The target is a phosphotyrosine protein phosphatase I domain-containing protein from a Phycisphaerae bacterium. The site spans several largely nonpolar strand residues, the loops around them and one side of a helix. Every structure and effect described here is a prediction, and none rests on a binding measurement.

Target sequence: MTDRPRIMFLCTANSARSQLAEAILRDRAGDEMTACSAGTHPATVHPLAIKVLEEVGINADGLRSTTVEEVLAEGPVTLTIAVCAAASEKCPVVAGEQVQAWPFDDPASCQGDEEARRQAFRTARDQIAQKIDRWLASERS

Starting binder, a 68-residue minibinder: QSSSETIKKLIDDFVNKYYKKFGFESKEEIRNAGYKIYEKYKPDEEDFRILFIAFLIYLSYKKRKRKR

The binder's third helix lies across the site. Its Ile50, Ile53, Ala54 and Ile57 meet a target surface that includes Leu10, Val68, Leu72, Thr80 and Ala82, while its Asp47 hydrogen-bonds to the backbone of target Ala86. Mutations always refer to the binder. Each design is compared with the reference, the best design so far, which is initially the starting sequence.

The first design changes proline 43 to leucine in a loop and isoleucine 50 to valine in helix 3. Predicted affinity stays about level, and neither mutation is kept. Leu43 reaches target Lys90, where proline had no steady partner. Val50 retains target Leu10, Cys11 and Ala82 and adds Thr12, so the shorter side chain appears to fit this spot.

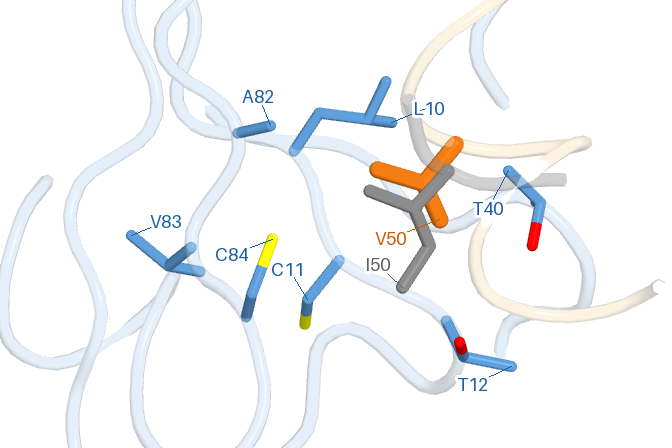
Isoleucine 50 to valine near target Leu10, Cys11, Thr12 and Ala82, with the old side chain gray, the new one orange and target residues blue. Each close-up shows one of several predicted models, with close polar atoms joined by dashes; some don't hold up in repeat predictions, and the text doesn't count them.

Mutating arginine 64 to tryptophan, near the end of helix 3, leaves the modelled interaction much as it was, and the reference stands. Arginine only grazes target Pro76, whereas tryptophan rests against it. Aromatic rings pair well with proline, but this contact may be too peripheral to matter.

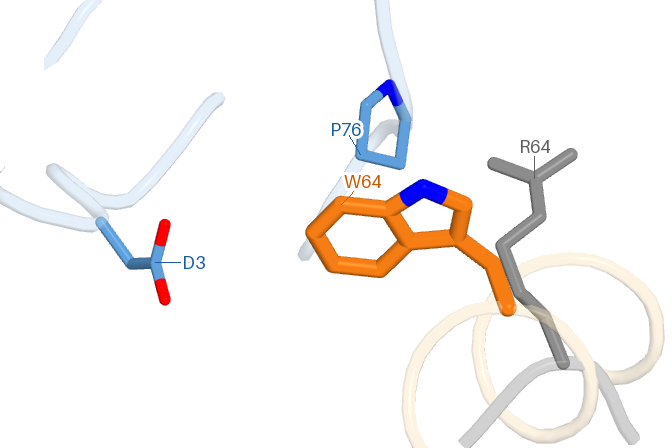
Arginine 64 to tryptophan, with target Asp3 and Pro76.

Lysine 17 to arginine, in helix 1, is computed to be neutral and is not retained. Arginine forms a salt bridge with target Glu69 that lysine did not hold steadily, while binder Ile57 loses target Leu72. The two effects may offset each other.

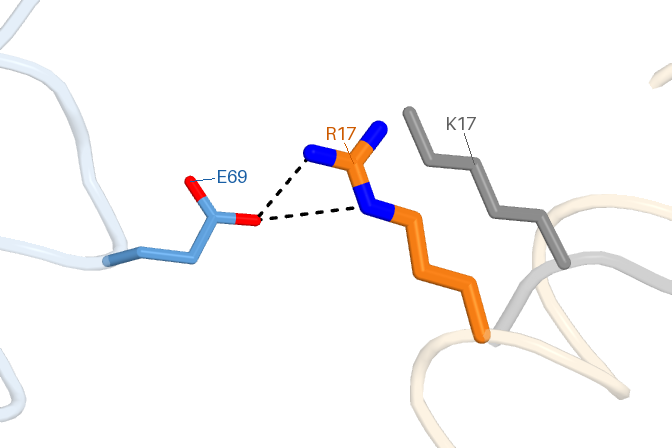
Lysine 17 to arginine, with target Glu69.

The next design combines isoleucine 57 to phenylalanine with tyrosine 61 to lysine, both in helix 3. It is predicted to bind worse and is set aside. In the reference, Ile57 sits against target Val68, Leu72 and Val77, and Tyr61 against Pro76 and Thr78. The variant cannot be placed reliably. Crowding at 57 or loss of the ring at 61 could be responsible.

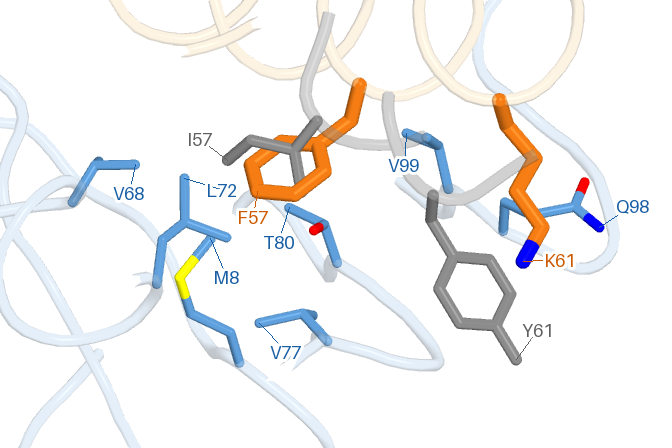
Isoleucine 57 to phenylalanine and tyrosine 61 to lysine, with target residues including Val68, Leu72 and Val77.

With isoleucine 57 to valine alone, predicted affinity hardly moves, and the reference is unchanged. Valine keeps target Leu72 and Val77 and trades Val68 for Met8, apparently an even exchange of nonpolar contacts.

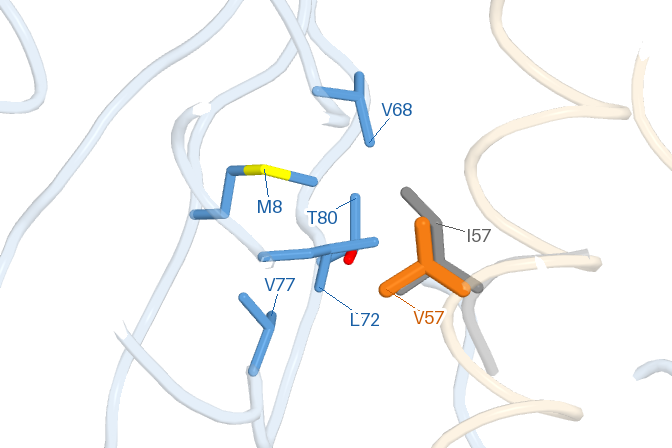
Isoleucine 57 to valine, with target Met8, Val68, Leu72 and Val77.

Alanine 54 to arginine together with tyrosine 58 to leucine, again in helix 3, makes the modelled interaction weaker. Both are dropped. Ala54 lies against target Thr80 and Val99, and Tyr58 touches Gln98 and hydrogen-bonds to Glu97, but the variant's position is uncertain. Burying a long, charged side chain at 54 is a plausible cost, although the two mutations are not separated here.

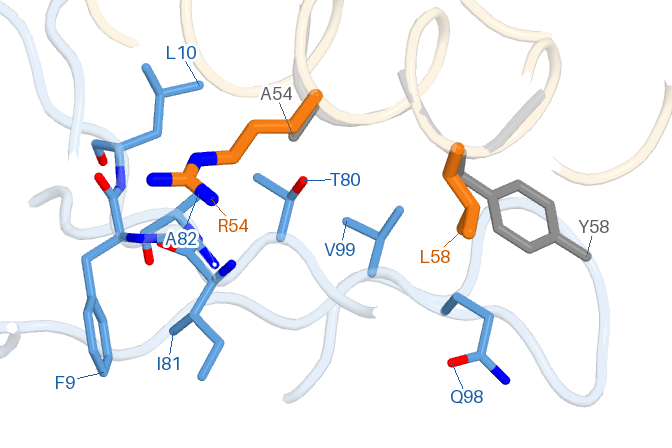
Alanine 54 to arginine and tyrosine 58 to leucine, laid onto the reference pose, with target residues including Thr80, Gln98 and Val99.

Isoleucine 50 to valine is then paired with isoleucine 53 to threonine, one helical turn away. Predicted affinity rises, and this design becomes the reference. Val50 again adds target Thr12. Thr53 keeps target Leu10 but gives up Thr40 and Val68. Smaller side chains may let the helix settle more comfortably, but threonine is never tested alone, so the gain belongs to the pair.

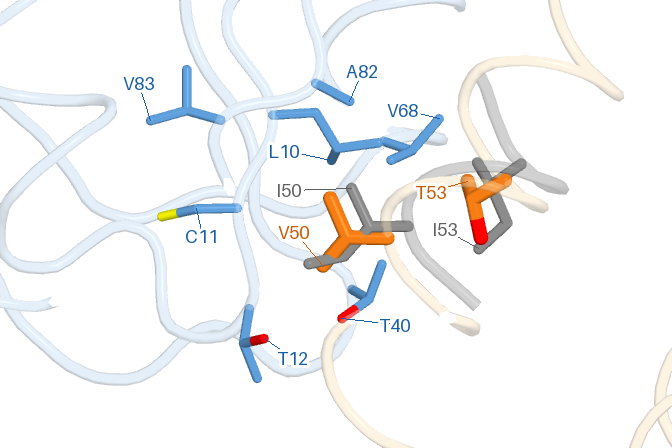
Isoleucine 50 to valine and isoleucine 53 to threonine, with target residues including Leu10, Thr12, Thr40 and Val68.

Tyrosine 61 to phenylalanine has little computed effect and is not adopted. The ring moves from target Pro76 to Gln98, and binder Ile57 loses target Leu72. The tyrosine hydroxyl seems dispensable here.

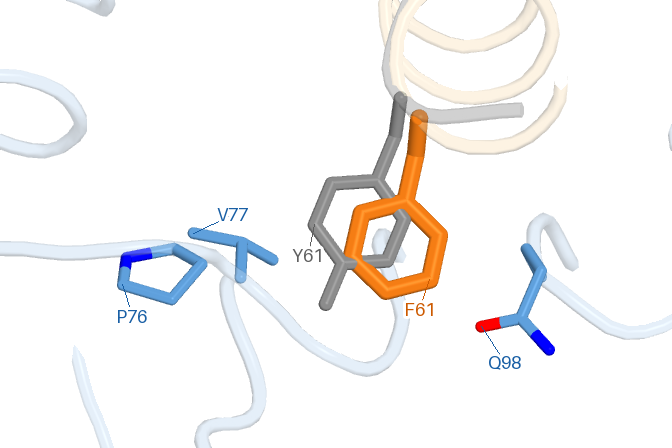
Tyrosine 61 to phenylalanine, with target Pro76, Val77 and Gln98.

A design carrying lysine 21 to leucine in helix 1 and alanine 54 to leucine in helix 3 is predicted to bind about as well as the reference, which stays. Leu21 replaces a salt bridge to target Glu69 with packing against Glu69 and Leu72. Leu54 exchanges target Thr80 for Leu10, Ala82 and Val99. The binder shifts, and its Asp47 loses target Cys84 and the hydrogen bond to Ala86, which may cancel the benefit of the added nonpolar contact.

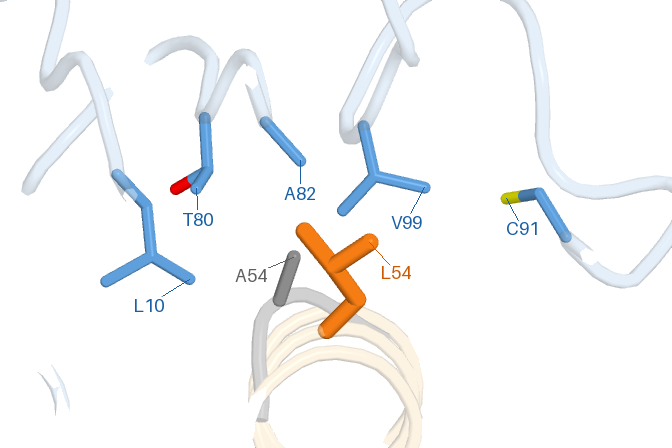
Alanine 54 to leucine, with target residues including Leu10, Thr80, Ala82 and Val99.

Lysine 40 to valine, in helix 2, is computed to be favorable and is carried forward in a new reference. Lysine had no lasting partner, whereas valine meets target Cys91 and Val93. A compact hydrophobic side chain probably suits this nonpolar stretch of loop better than a flexible, charged one. Binder Lys36 also reaches target Val93, and binder Asp47 gains a hydrogen bond to the backbone of target Ala85.

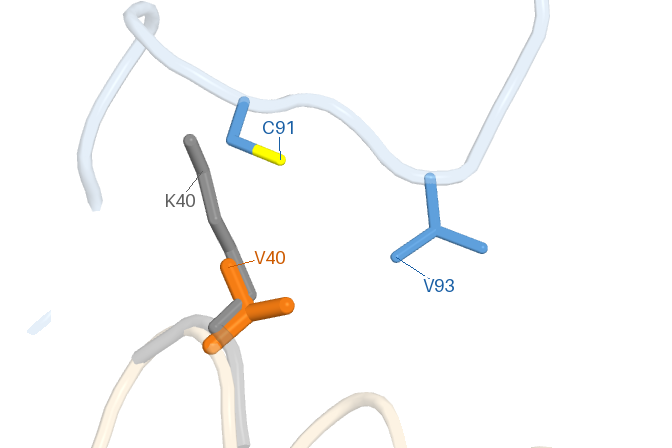
Lysine 40 to valine, with target Cys91 and Val93.

When tyrosine 58 to leucine is combined with tyrosine 61 to asparagine, the modelled interaction is about equally strong, and neither is kept. Leu58 touches target Glu97 in place of Gln98 and Val99. Asn61 hydrogen-bonds to the backbone of target Val77, where tyrosine only brushed Gln98. Neither ring looks essential in this background, which casts more suspicion on Arg54 in the earlier pairing with Leu58.

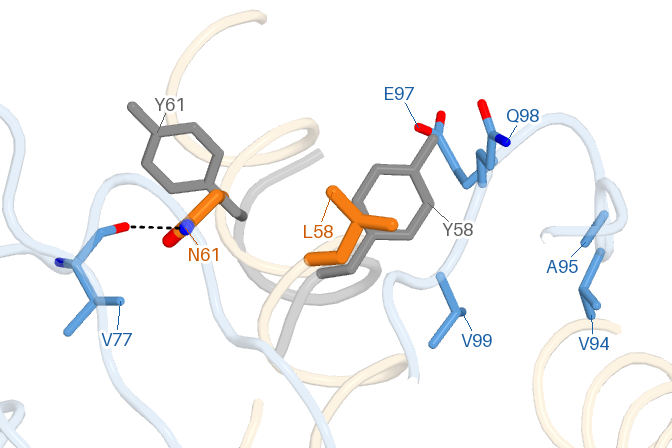
Tyrosine 58 to leucine and tyrosine 61 to asparagine, with target residues including Val77, Glu97, Gln98 and Val99.

Phenylalanine 55 to histidine, in helix 3, brings no clear change in predicted affinity, so phenylalanine remains. The more polar ring leaves target Val93 and Val94 for Val99. Binder Lys36 and Val40 pick up target Pro92, perhaps compensating, although binder Asp47 loses its bond to target Ala85.

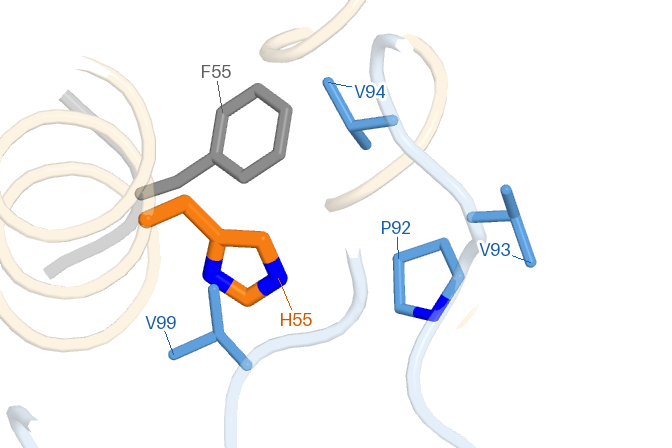
Phenylalanine 55 to histidine, with target Pro92, Val93, Val94 and Val99.

Lysine 9 to glutamate, in helix 1, is computed to make little difference and is not taken up. Neither side chain engages the target steadily, which probably explains why reversing the charge is tolerated. Binder Asp47 again loses its bond to target Ala85, suggesting that this bond matters little.

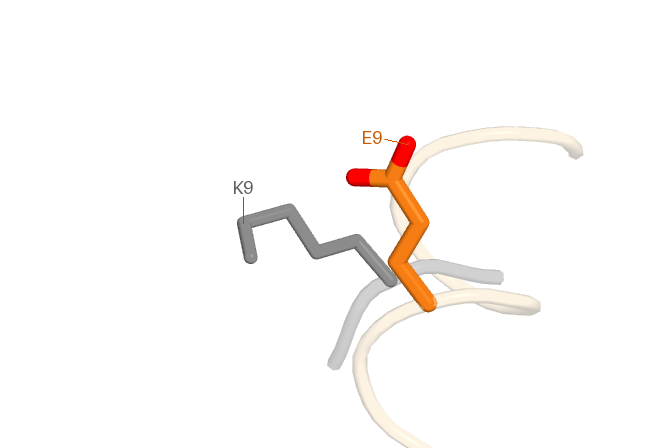
Lysine 9 to glutamate, with no target residue close enough to be drawn.

The following design changes aspartate 47 to phenylalanine and threonine 53 to arginine, both in helix 3. Predicted affinity falls sharply, and the design is discarded. In the reference, Asp47 lies against target Cys84 and Ala86 and bonds to the backbone of Ala85 and Ala86, while Thr53 touches target Leu10. No dependable pose emerges for the variant. Phenylalanine cannot make those hydrogen bonds, and arginine brings bulk and charge to a nonpolar surface, so either could contribute.

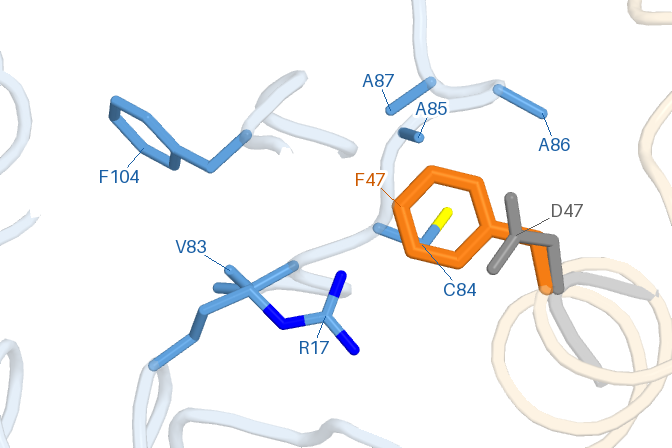
Aspartate 47 to phenylalanine, laid onto the reference pose, with target residues including Cys84, Ala85 and Ala86.

Aspartate 47 to methionine, on its own, is predicted to bind far worse and is also discarded. The binder again lacks a well-defined placement. Like phenylalanine, methionine removes a short carboxylate suited to accepting hydrogen bonds from the target's loop backbone. Both results point to Asp47 as an anchor.

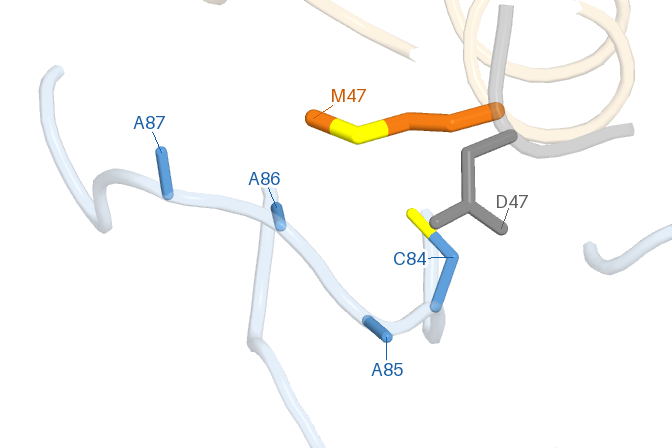
Aspartate 47 to methionine, with target Cys84, Ala85, Ala86 and Ala87.

Isoleucine 57 to valine is next introduced into the reference containing Val40, Val50 and Thr53. The modelled interaction gets much stronger, and this design takes over as the reference. Valine keeps target Leu72 and exchanges Val68 for the strand residues Met8 and Thr80. Binder Phe22 gains target Leu72 and binder Glu29 gains target Ala95, while some helix 2 contacts are lost. The same mutation was neutral in the starting sequence, so it may allow closer seating only once the other side chains have been shortened.

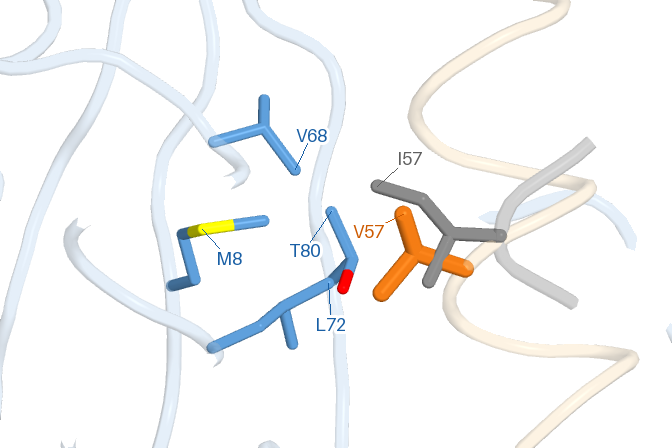
Isoleucine 57 to valine, with target Met8, Val68, Leu72 and Thr80.

Phenylalanine 55 to histidine, applied to this reference, is computed to be strongly unfavorable and is not kept. Histidine retains target Val94 and Val99 but loses Glu97. Binder Tyr41 also loses target Val99, and binder Val57 loses target Met8. Since histidine was tolerated earlier, the new fit may depend more on a large nonpolar ring here, though these modest contact changes do not fully explain the drop.

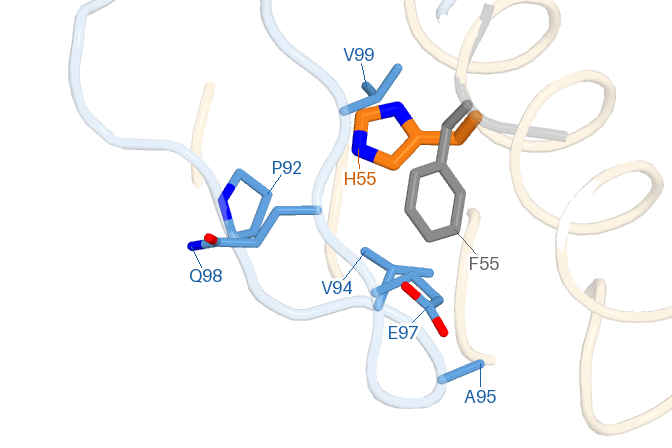
Phenylalanine 55 to histidine, with target residues including Val94, Glu97 and Val99.

With phenylalanine 22 to tyrosine, in helix 1, predicted affinity falls steeply, and the reference holds. Phenylalanine rests against target Leu72, whereas tyrosine finds no steady partner. The binder shifts, its Glu29 loses target Ala95, and its Tyr41 loses target Val99 and a hydrogen bond to the Lys90 backbone. The added hydroxyl may be hard to accommodate in this nonpolar contact.

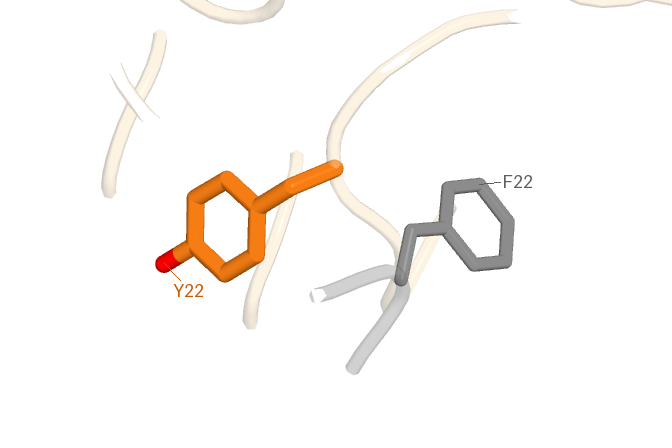
Phenylalanine 22 to tyrosine, with the old binder laid onto the new pose and no target residue close enough to be drawn.

The best design overall carries lysine 40 to valine, isoleucine 50 to valine, isoleucine 53 to threonine and isoleucine 57 to valine. It is predicted to bind far better than the starting design, and its interface is modelled with confidence.

Final sequence: QSSSETIKKLIDDFVNKYYKKFGFESKEEIRNAGYKIYEVYKPDEEDFRVLFTAFLVYLSYKKRKRKR

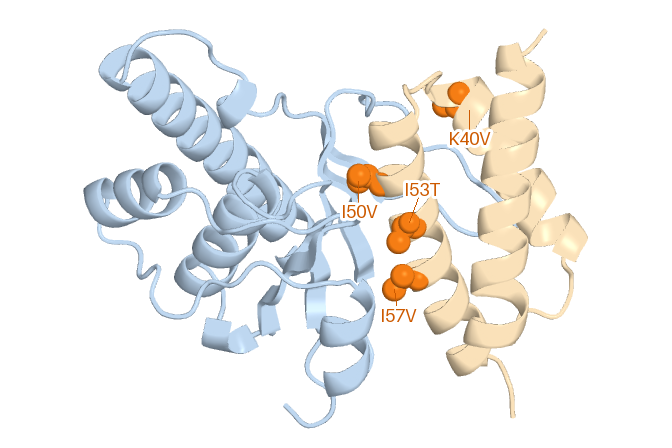
The final complex, with the target pale blue, the binder pale orange and side chains that differ from the start as orange spheres.

Against this target, the predictions favor a helix that presents small side chains to the strand surface. Binder Val50, Thr53, Ala54 and Val57 together cover target Met8, Leu10, Thr80 and Ala82, with Val57 also reaching Leu72. They favor aspartate at binder position 47, bonded to the backbone of target Ala86, and a compact hydrophobic residue at 40, which finally lies against target Lys90 and Pro92 alongside binder Tyr41. Phenylalanine is preferred at 22, against target Leu72, and at 55, against target Val94 and Val99.

Salt bridges from binder Lys17 and Lys21 to target Glu69, and from binder Arg66 to target Glu97, line the edges, although adding one at 17 brings no predicted gain. Binder positions 9, 58, 61 and 64 tolerate some substitution in the backgrounds tested. The predictions argue against nonpolar replacements for Asp47 and, in the final design, more polar rings at 22 or 55. Arginine at 53 or 54 and phenylalanine at 57 are also suspect, though each appears only alongside another mutation.